# A minibinder for a ChsH2 C-terminal OB-fold domain-containing protein

The target was a ChsH2 C-terminal OB-fold domain-containing protein from Terriglobia, and the sequence used may represent a single domain of it.

Target sequence: MTGTVYTETTIYSPPEAFAGEAPYQLAIIHLDSGIRLTARIHGDPVRIGDRVALDEVHNSIHYFRKANLEVSHEHDPPRD

The site combined β-strands, which offered nonpolar side chains and backbone hydrogen-bonding groups, with neighboring loops. Against it lay a minibinder of 91 residues.

Starting binder sequence: GKVSYMLFNQGEDAEKYVVLAKGNPKLESVTAIDHNGNETPVKAELKDGKIIIDAKDYDNVTFEITLSKKATLTPDPSYKGAHYFEFNEVQ

This is the structural model for those sequences.
């Protein structure tokens, strides 16, 4: 499951359930399927327009991670 | 043209959010975007430079606020439950 960061913000003062996890990013992800969803970001911070992939789902929260891992390079055998 | 702003909210037990709006925009819509990709219209109004969003029964959503033009949005400090605000302009 992959998509593009539609917009993002950093949460510094979360609800009590997430108090030990701040700061973290929330984002709207525009999925390649065409829908948008509210998600959290794992790992490196993201910016609008970054490519991201689903990392995990926990308690109905989708966690996305940067997906800029040379996708076209891995399955594209350009030269030996 | 129209301009959208995202109000990120996570797990707040708030009845309303109040956003101060400088720039005399018109409120076009407010939409809740949840963690499953559902987008639903939200009851809201703009009155006396304040956008009042009926946030009751929403949890773990982002509110997309669409205005007629650019505006400066800030939270009203008299309303607690504040894990909100800042938006990048998205349209």
């Amino acid at each position: 499951m992959t998509g593009t960061v539609y917009t993002e913000t950093t949460i510094y003062s979360p609800p009590e359930a997430f108090a030990g996890e701040a700061p973290y990013q929330l984002a709207i992800i525009h999925l390649d399927s065409g829908i948008r969803l509210t998600a959290r970001i794992h790992g490196d911070p993201v910016r609008i327009g970054d490519r991201v992939a689903l990392d995990e789902v926990h308690n109905s929260i989708h966690y996305f991670r940067k997906a800029n891992l040379e996708v076209s390079h891995e399955h594209d055998p350009p030269r030996d | 043209g129209k301009v959208s702003y995202m109000l990120f909210n996570q797990g707040e037990d708030a009845e309303k959010y109040v956003v101060l709006a400088k720039g005399n925009p018109k409120l076009e819509s407010v939409t809740a975007i949840d963690h499953n990709g559902n987008e639903t219209p939200v009851k809201a109004e703009l009155k006396d430079g304040k956008i009042i969003i009926d946030a009751k029964d929403y949890d773990n959503v982002t509110f997309e606020i669409t205005l007629s033009k650019k505006a400066t949005l800030t939270p009203d400090p008299s309303y607690k439950g504040a894990h909100y605000f800042e938006f990048n302009e998205v349209q």

All structures and binding effects described here were computed, and none was measured.

At the start, binder M6 and F8 rested on a patch that included target Y6, T7, L26 and I28. Binder I33, D34 and T62 formed hydrogen bonds with target T38, while binder E39 and E64 made salt bridges with target R36. From the binder's loops, Q10 and H83 reached the region around target P15.

## 1. T62->H

Replacing binder T62, in strand 7, with histidine gave a predicted loss. The threonine had touched target I28 and hydrogen-bonded to target T38, whereas the variant could not be placed reliably on the target. An imidazole ring may have been too bulky for that space. The starting design remained the running best.

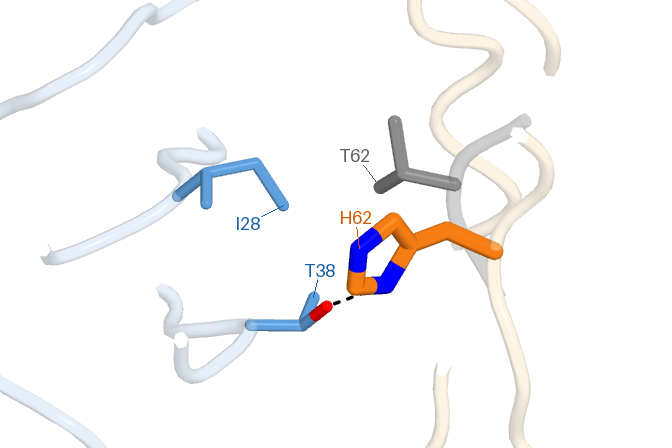
T62->H beside target I28 and T38, with the old side chain in gray, the new one in orange and target residues in blue. These views use one predicted model apiece and draw its polar contacts as dashes; only those that persist from model to model count as bonds in the text.

## 2. I33->M/G37->K/E64->R

The triple substitution I33->M/G37->K/E64->R came out far behind in the prediction. All three binder strand positions had been near target R36: I33 lay against it, G37 grazed it and E64 paired with its charge. No dependable binding geometry emerged for the variant. Two new positive charges near an arginine suggested repulsion, although no single substitution could be blamed.

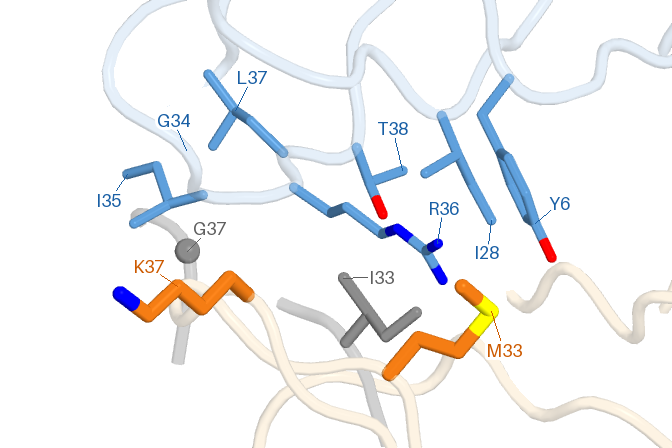
I33->M and G37->K with nearby target residues, including I28, I35, R36, L37 and T38.

## 3. G11->W/T62->Y/H83->F

Predicted affinity decreased sharply with G11->W/T62->Y/H83->F. In the binder's loops, G11 had lacked a steady partner, while H83 had lain along target S13, P14 and P15 and hydrogen-bonded to the S13 backbone. Phenylalanine could not supply that side-chain bond, and tyrosine at binder position 62 may have crowded target I28 and T38. With the variant's placement uncertain, both explanations remained inferences.

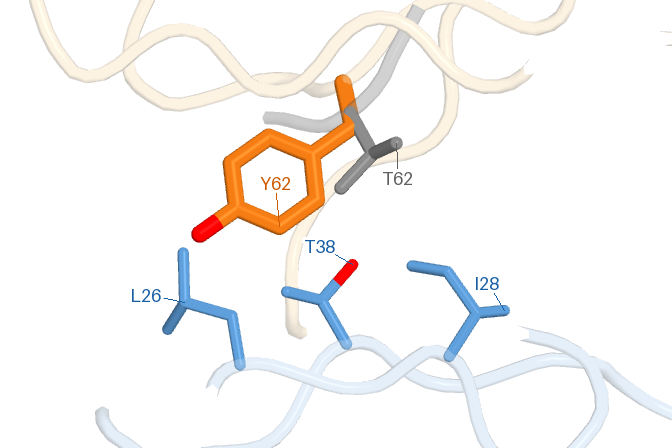
T62->Y near target L26, I28 and T38.

## 4. E12->Y

The binder loop substitution E12->Y left predicted binding essentially unchanged. Glutamate had made no consistent contact, and tyrosine only brushed target P15. Aromatic rings can stack well on proline, but so light a touch apparently added little. The substitution was not kept.

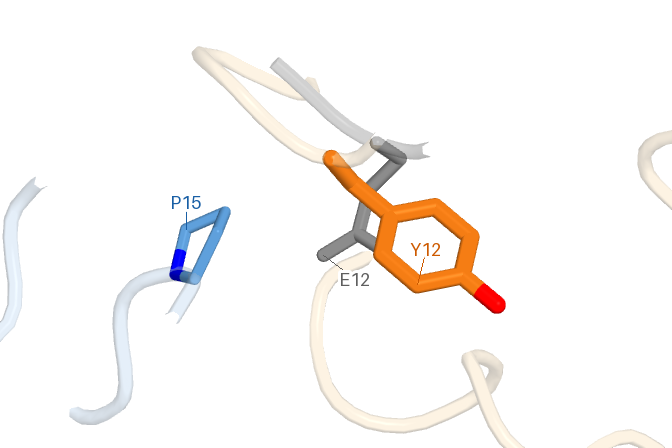
E12->Y next to target P15.

## 5. F8->R/Q10->D/T62->E

A large predicted loss followed F8->R/Q10->D/T62->E. Binder F8, in strand 1, had covered target T7 to T9 and L26 to I28. Binder Q10 had touched target P15, F18, Y24 and L26, with a hydrogen bond to Y24, and binder T62 had adjoined target I28. The variant found no convincing fit. Each substitution introduced a charge beside nonpolar surface, where shedding water would probably be costly, but their effects could not be separated.

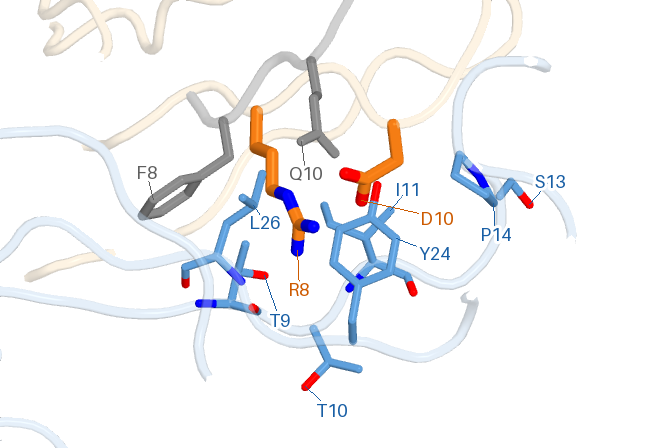
F8->R and Q10->D, with the variant overlaid on the earlier design's pose, near target residues including T9, I11, Y24 and L26.

## 6. M6->Y

With M6->Y in strand 1, the binder was predicted to bind more tightly. The new tyrosine met the same target residues as the methionine had: Y6, T7 and I28. Since the partners were unchanged, a plausible reading was that a flat, rigid ring covered them better than a flexible chain. This design became the running best.

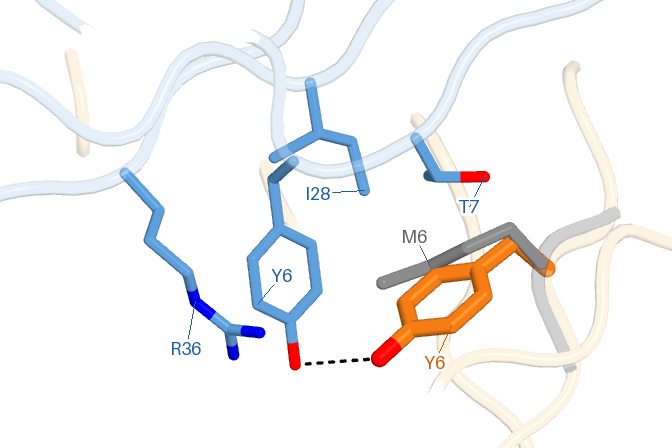
Binder M6->Y among target Y6, T7, I28 and R36.

## 7. G37->I/Y84->F/N88->Y

Together, G37->I/Y84->F/N88->Y were predicted to diminish binding greatly. Binder loop residues Y84 and N88 had hydrogen-bonded to the backbone of target P14 and E8, respectively, and binder G37 had skimmed target I35 to L37. The variant's position on the target was unresolved. Lost hydrogen bonds or added bulk could each have contributed, and none of the substitutions was retained.

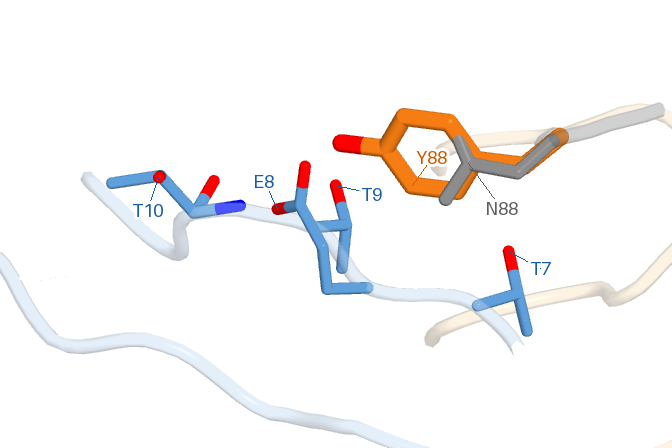
N88->Y, with the variant superimposed on the earlier design's pose, beside target T7, E8, T9 and T10.

## 8. D34->E

Lengthening binder D34, in strand 3, to glutamate decreased predicted affinity. Both residues made the same backbone-to-backbone hydrogen bond with target T38, so the contacts did not explain the loss. Aspartate stayed.

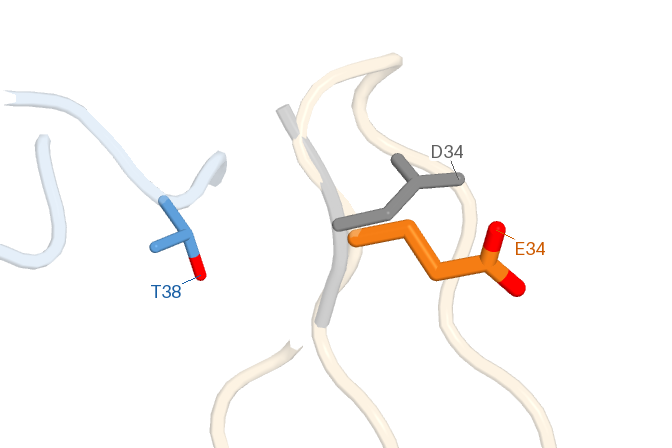
D34->E opposite target T38.

## 9. I33->K

The binder carrying I33->K was predicted to bind much more weakly. Isoleucine in strand 3 had nestled against target R36 and L37 and shared a backbone hydrogen bond with target T38. With lysine, no trustworthy complex was obtained. The substitution exchanged a branched, strand-favoring hydrocarbon for a positive charge beside an arginine, which probably harmed both packing and electrostatics.

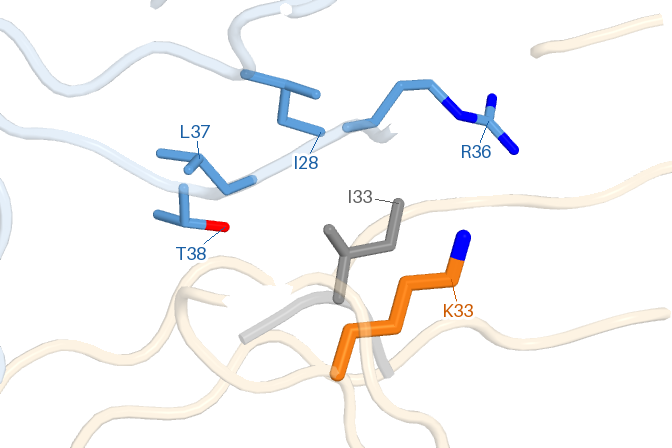
I33->K with target I28, R36, L37 and T38.

## 10. E39->K

Reversing a charge in binder strand 4 with E39->K produced a large predicted loss. The glutamate had formed a salt bridge with target R36, and the lysine variant had no well-defined binding mode. Attraction had presumably become repulsion, for which the remaining acidic partner, binder E64, could not compensate.

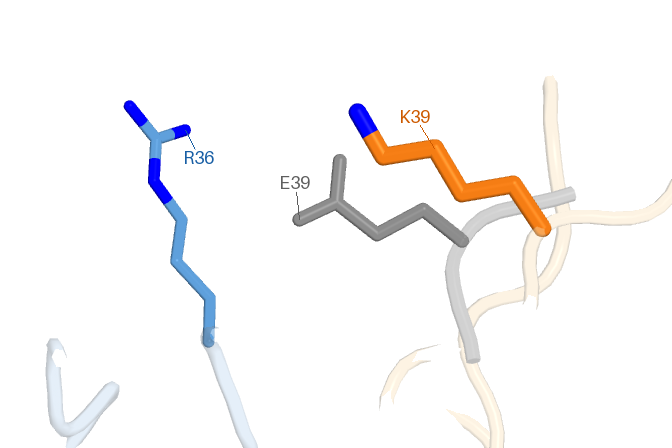
E39->K beside target R36.

## 11. D34->S

The binder substitution D34->S came out about level with the running best in the prediction and was not adopted. The main-chain hydrogen bond to target T38 persisted. Elsewhere, binder F8 gained contact with target T7, binder Y84 lost its packing against target P14 and P15, and binder N88 lost its bond to target E8. The charge at binder position 34 thus seemed dispensable. Length may have mattered more, since serine was tolerated better than glutamate.

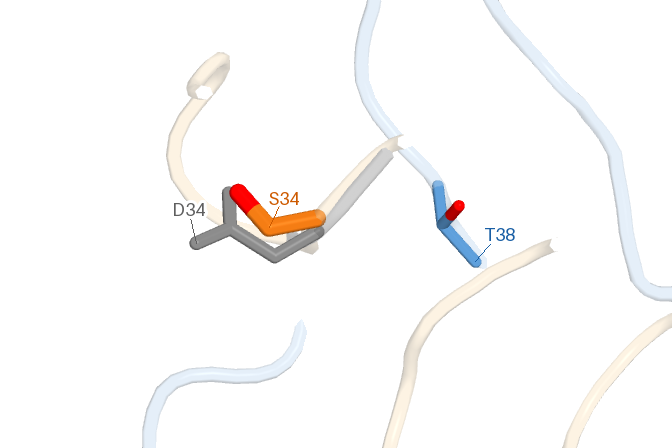
D34->S opposite target T38.

## 12. T62->N

Asparagine in place of binder T62 was predicted to diminish binding. It kept a hydrogen bond to target T38 but no longer touched target I28. Binder H35 also lost contact with target I61, as did binder V90 with target Y6 and T7. A hydrogen bond alone apparently did not replace threonine's compact combination of hydroxyl and methyl groups.

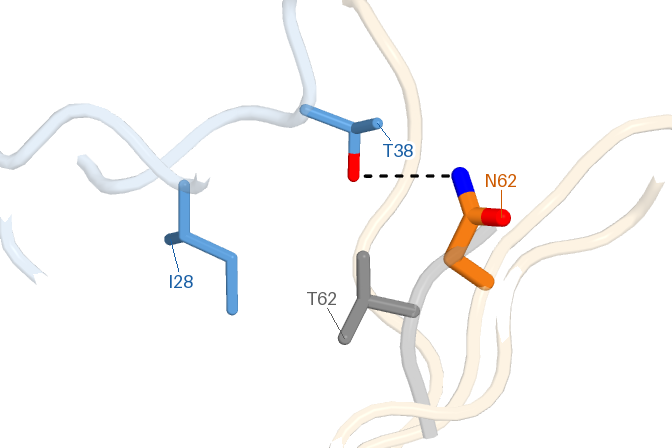
T62->N near target I28 and T38.

## 13. E86->N

In a binder loop, E86->N brought a predicted gain. Asparagine stayed against target T9, although without the hydrogen bond that glutamate had made. Binder H35 gained contact with target S60 and lost a bond to the target T38 backbone, while binder Q10 parted from target Y24. These shifts did not readily explain the gain, though a neutral amide may have been easier to bury than a carboxylate. The running best now carried M6->Y/E86->N.

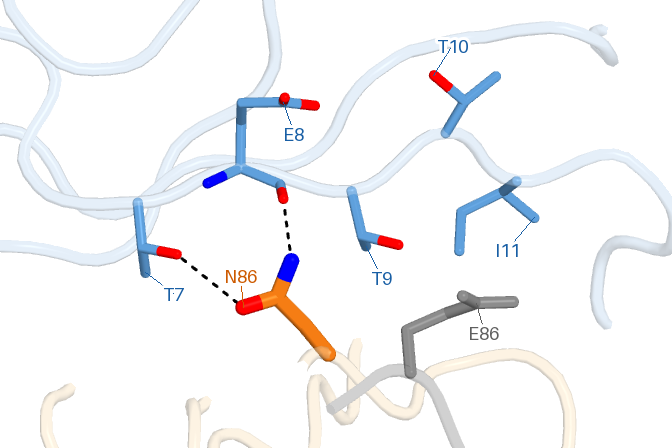
E86->N alongside target residues T7 to I11.

## 14. T62->S

Trimming binder T62 to serine put the design behind in the prediction. Serine preserved both the contact with target I28 and the hydrogen bonding to target T38, so no missing partner accounted for the result. Threonine's methyl group may have improved the fit or steadied the strand. The running best was unchanged.

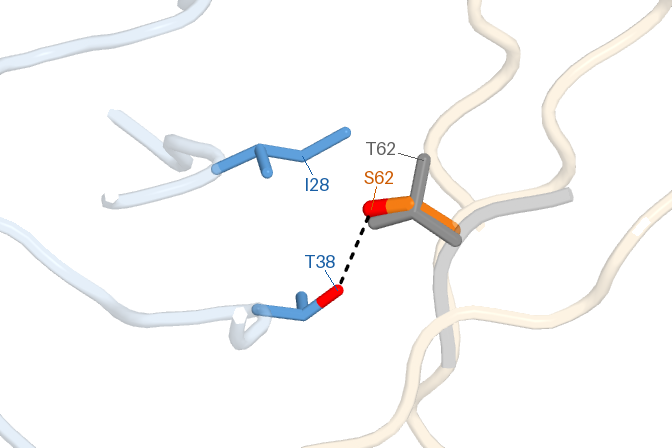
T62->S with target I28 and T38.

## 15. E12->Y/T62->S/Y84->H

The combination E12->Y/T62->S/Y84->H came out ahead in the prediction. Binder E12 had by now been touching target P15, and tyrosine kept that contact while adding a hydrogen bond to the target S13 backbone. Binder Y84 had only grazed target I11 and S13, whereas histidine settled against S13 and also bonded to its backbone. Binder S62 retained threonine's contacts.

Alone, T62->S had given a predicted loss on this same design, so the benefit probably came from the loop substitutions. E12->Y had been neutral on an earlier design and Y84->H had not been tried alone, so neither could be credited individually. All three were carried forward.

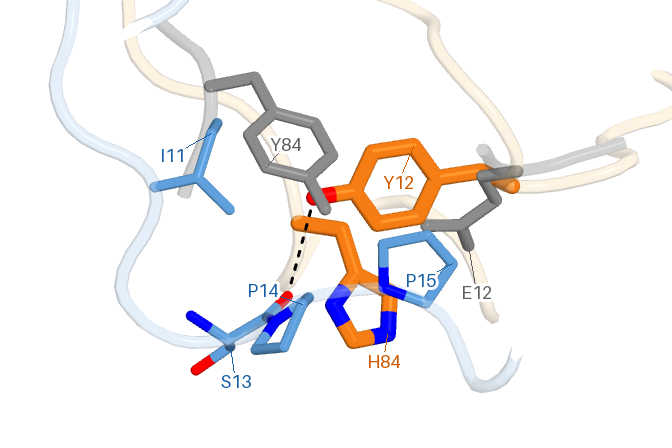
Y84->H and E12->Y, with the old binder overlaid on the new pose, near target I11, S13, P14 and P15.

## 16. Y17->A

Predicted affinity decreased with Y17->A in binder strand 2. Neither residue made steady contact with the target. Elsewhere, binder Q10 exchanged contacts with target R40 and I61 for a hydrogen bond to target Y24, binder N60 lost its bond to the target S60 backbone, and binder F8 gained contact with target T7. The effect was presumably indirect, perhaps because the ring supported the binder's own fold. Tyrosine was retained.

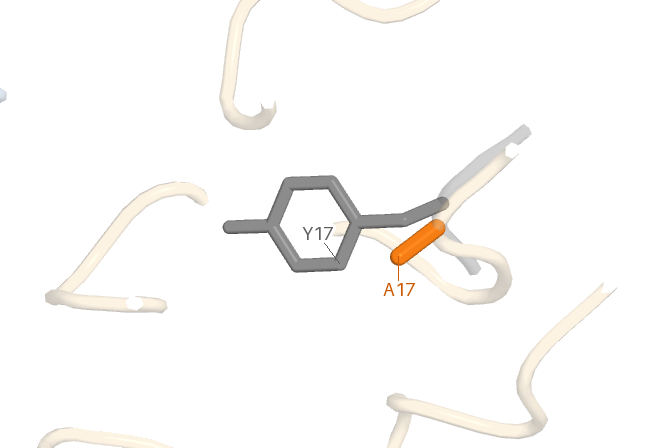
Y17->A in the binder, with no target residue near enough to be drawn.

## 17. Q10->L

The binder loop substitution Q10->L fell far behind in the prediction. Glutamine had reached target F18, L26, R40 and I61, but leucine touched only L26. Binder N60 again lost its bond to target S60, although binder F8 and S62 gained packing against target T7 and T38, respectively. Despite the largely nonpolar surroundings, glutamine's longer reach and polar tip seemed better suited to a surface that included an arginine.

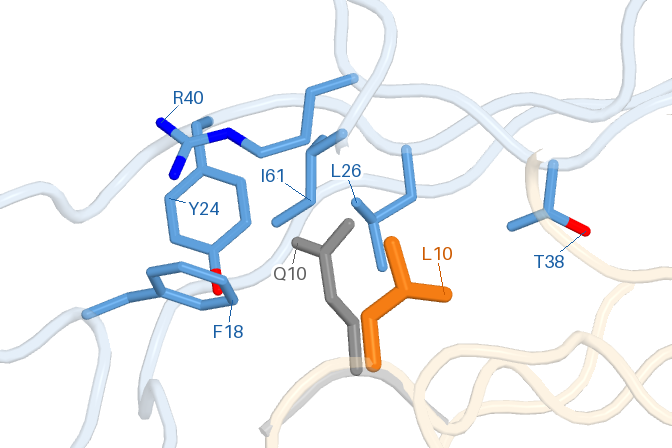
Q10->L among target F18, Y24, L26, T38, R40 and I61.

## The final design

The best design overall came from trial 15 and carried M6->Y/E12->Y/T62->S/Y84->H/E86->N. It was predicted to bind far more tightly than the starting design, and its interface was modelled with confidence. In that model, binder Y6 and N86 also formed hydrogen bonds with target Y6 and T9, respectively.

Final binder sequence: GKVSYYLFNQGYDAEKYVVLAKGNPKLESVTAIDHNGNETPVKAELKDGKIIIDAKDYDNVSFEITLSKKATLTPDPSYKGAHHFNFNEVQ

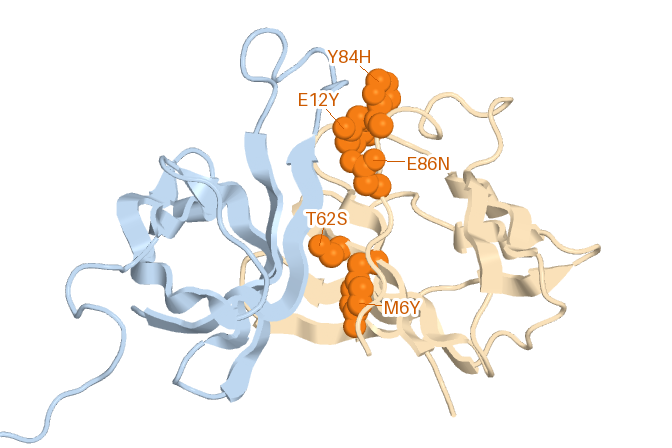
The whole final complex, with the target in pale blue, the binder in pale orange and side chains that differ from the start as orange spheres.

## What this target wants from a binder

The predictions favored aromatic cover over the target strands around Y6, T7, L26 and I28. Tyrosine outperformed methionine at binder position 6, and binder F8 made broad contact, although it was never changed alone. Around target R36, they favored nonpolar I33 and acidic E39 on the binder, with E64 supplying another salt bridge. Beside target T38, a short side chain suited binder position 34, which bonded through its backbone. Threonine led the single substitutions' comparisons at binder position 62, even though the final design carried serine.

In the binder's loops, the predictions favored glutamine at 10, asparagine at 86, and Y12 together with H84 against the target S13 backbone. Binder H35, N60 and N88 contributed further hydrogen bonds. The changes to avoid, by prediction, were positive charge near target R36 and, on the binder, larger side chains at 62, glutamate at 34, leucine at 10 and removal of the ring at 17.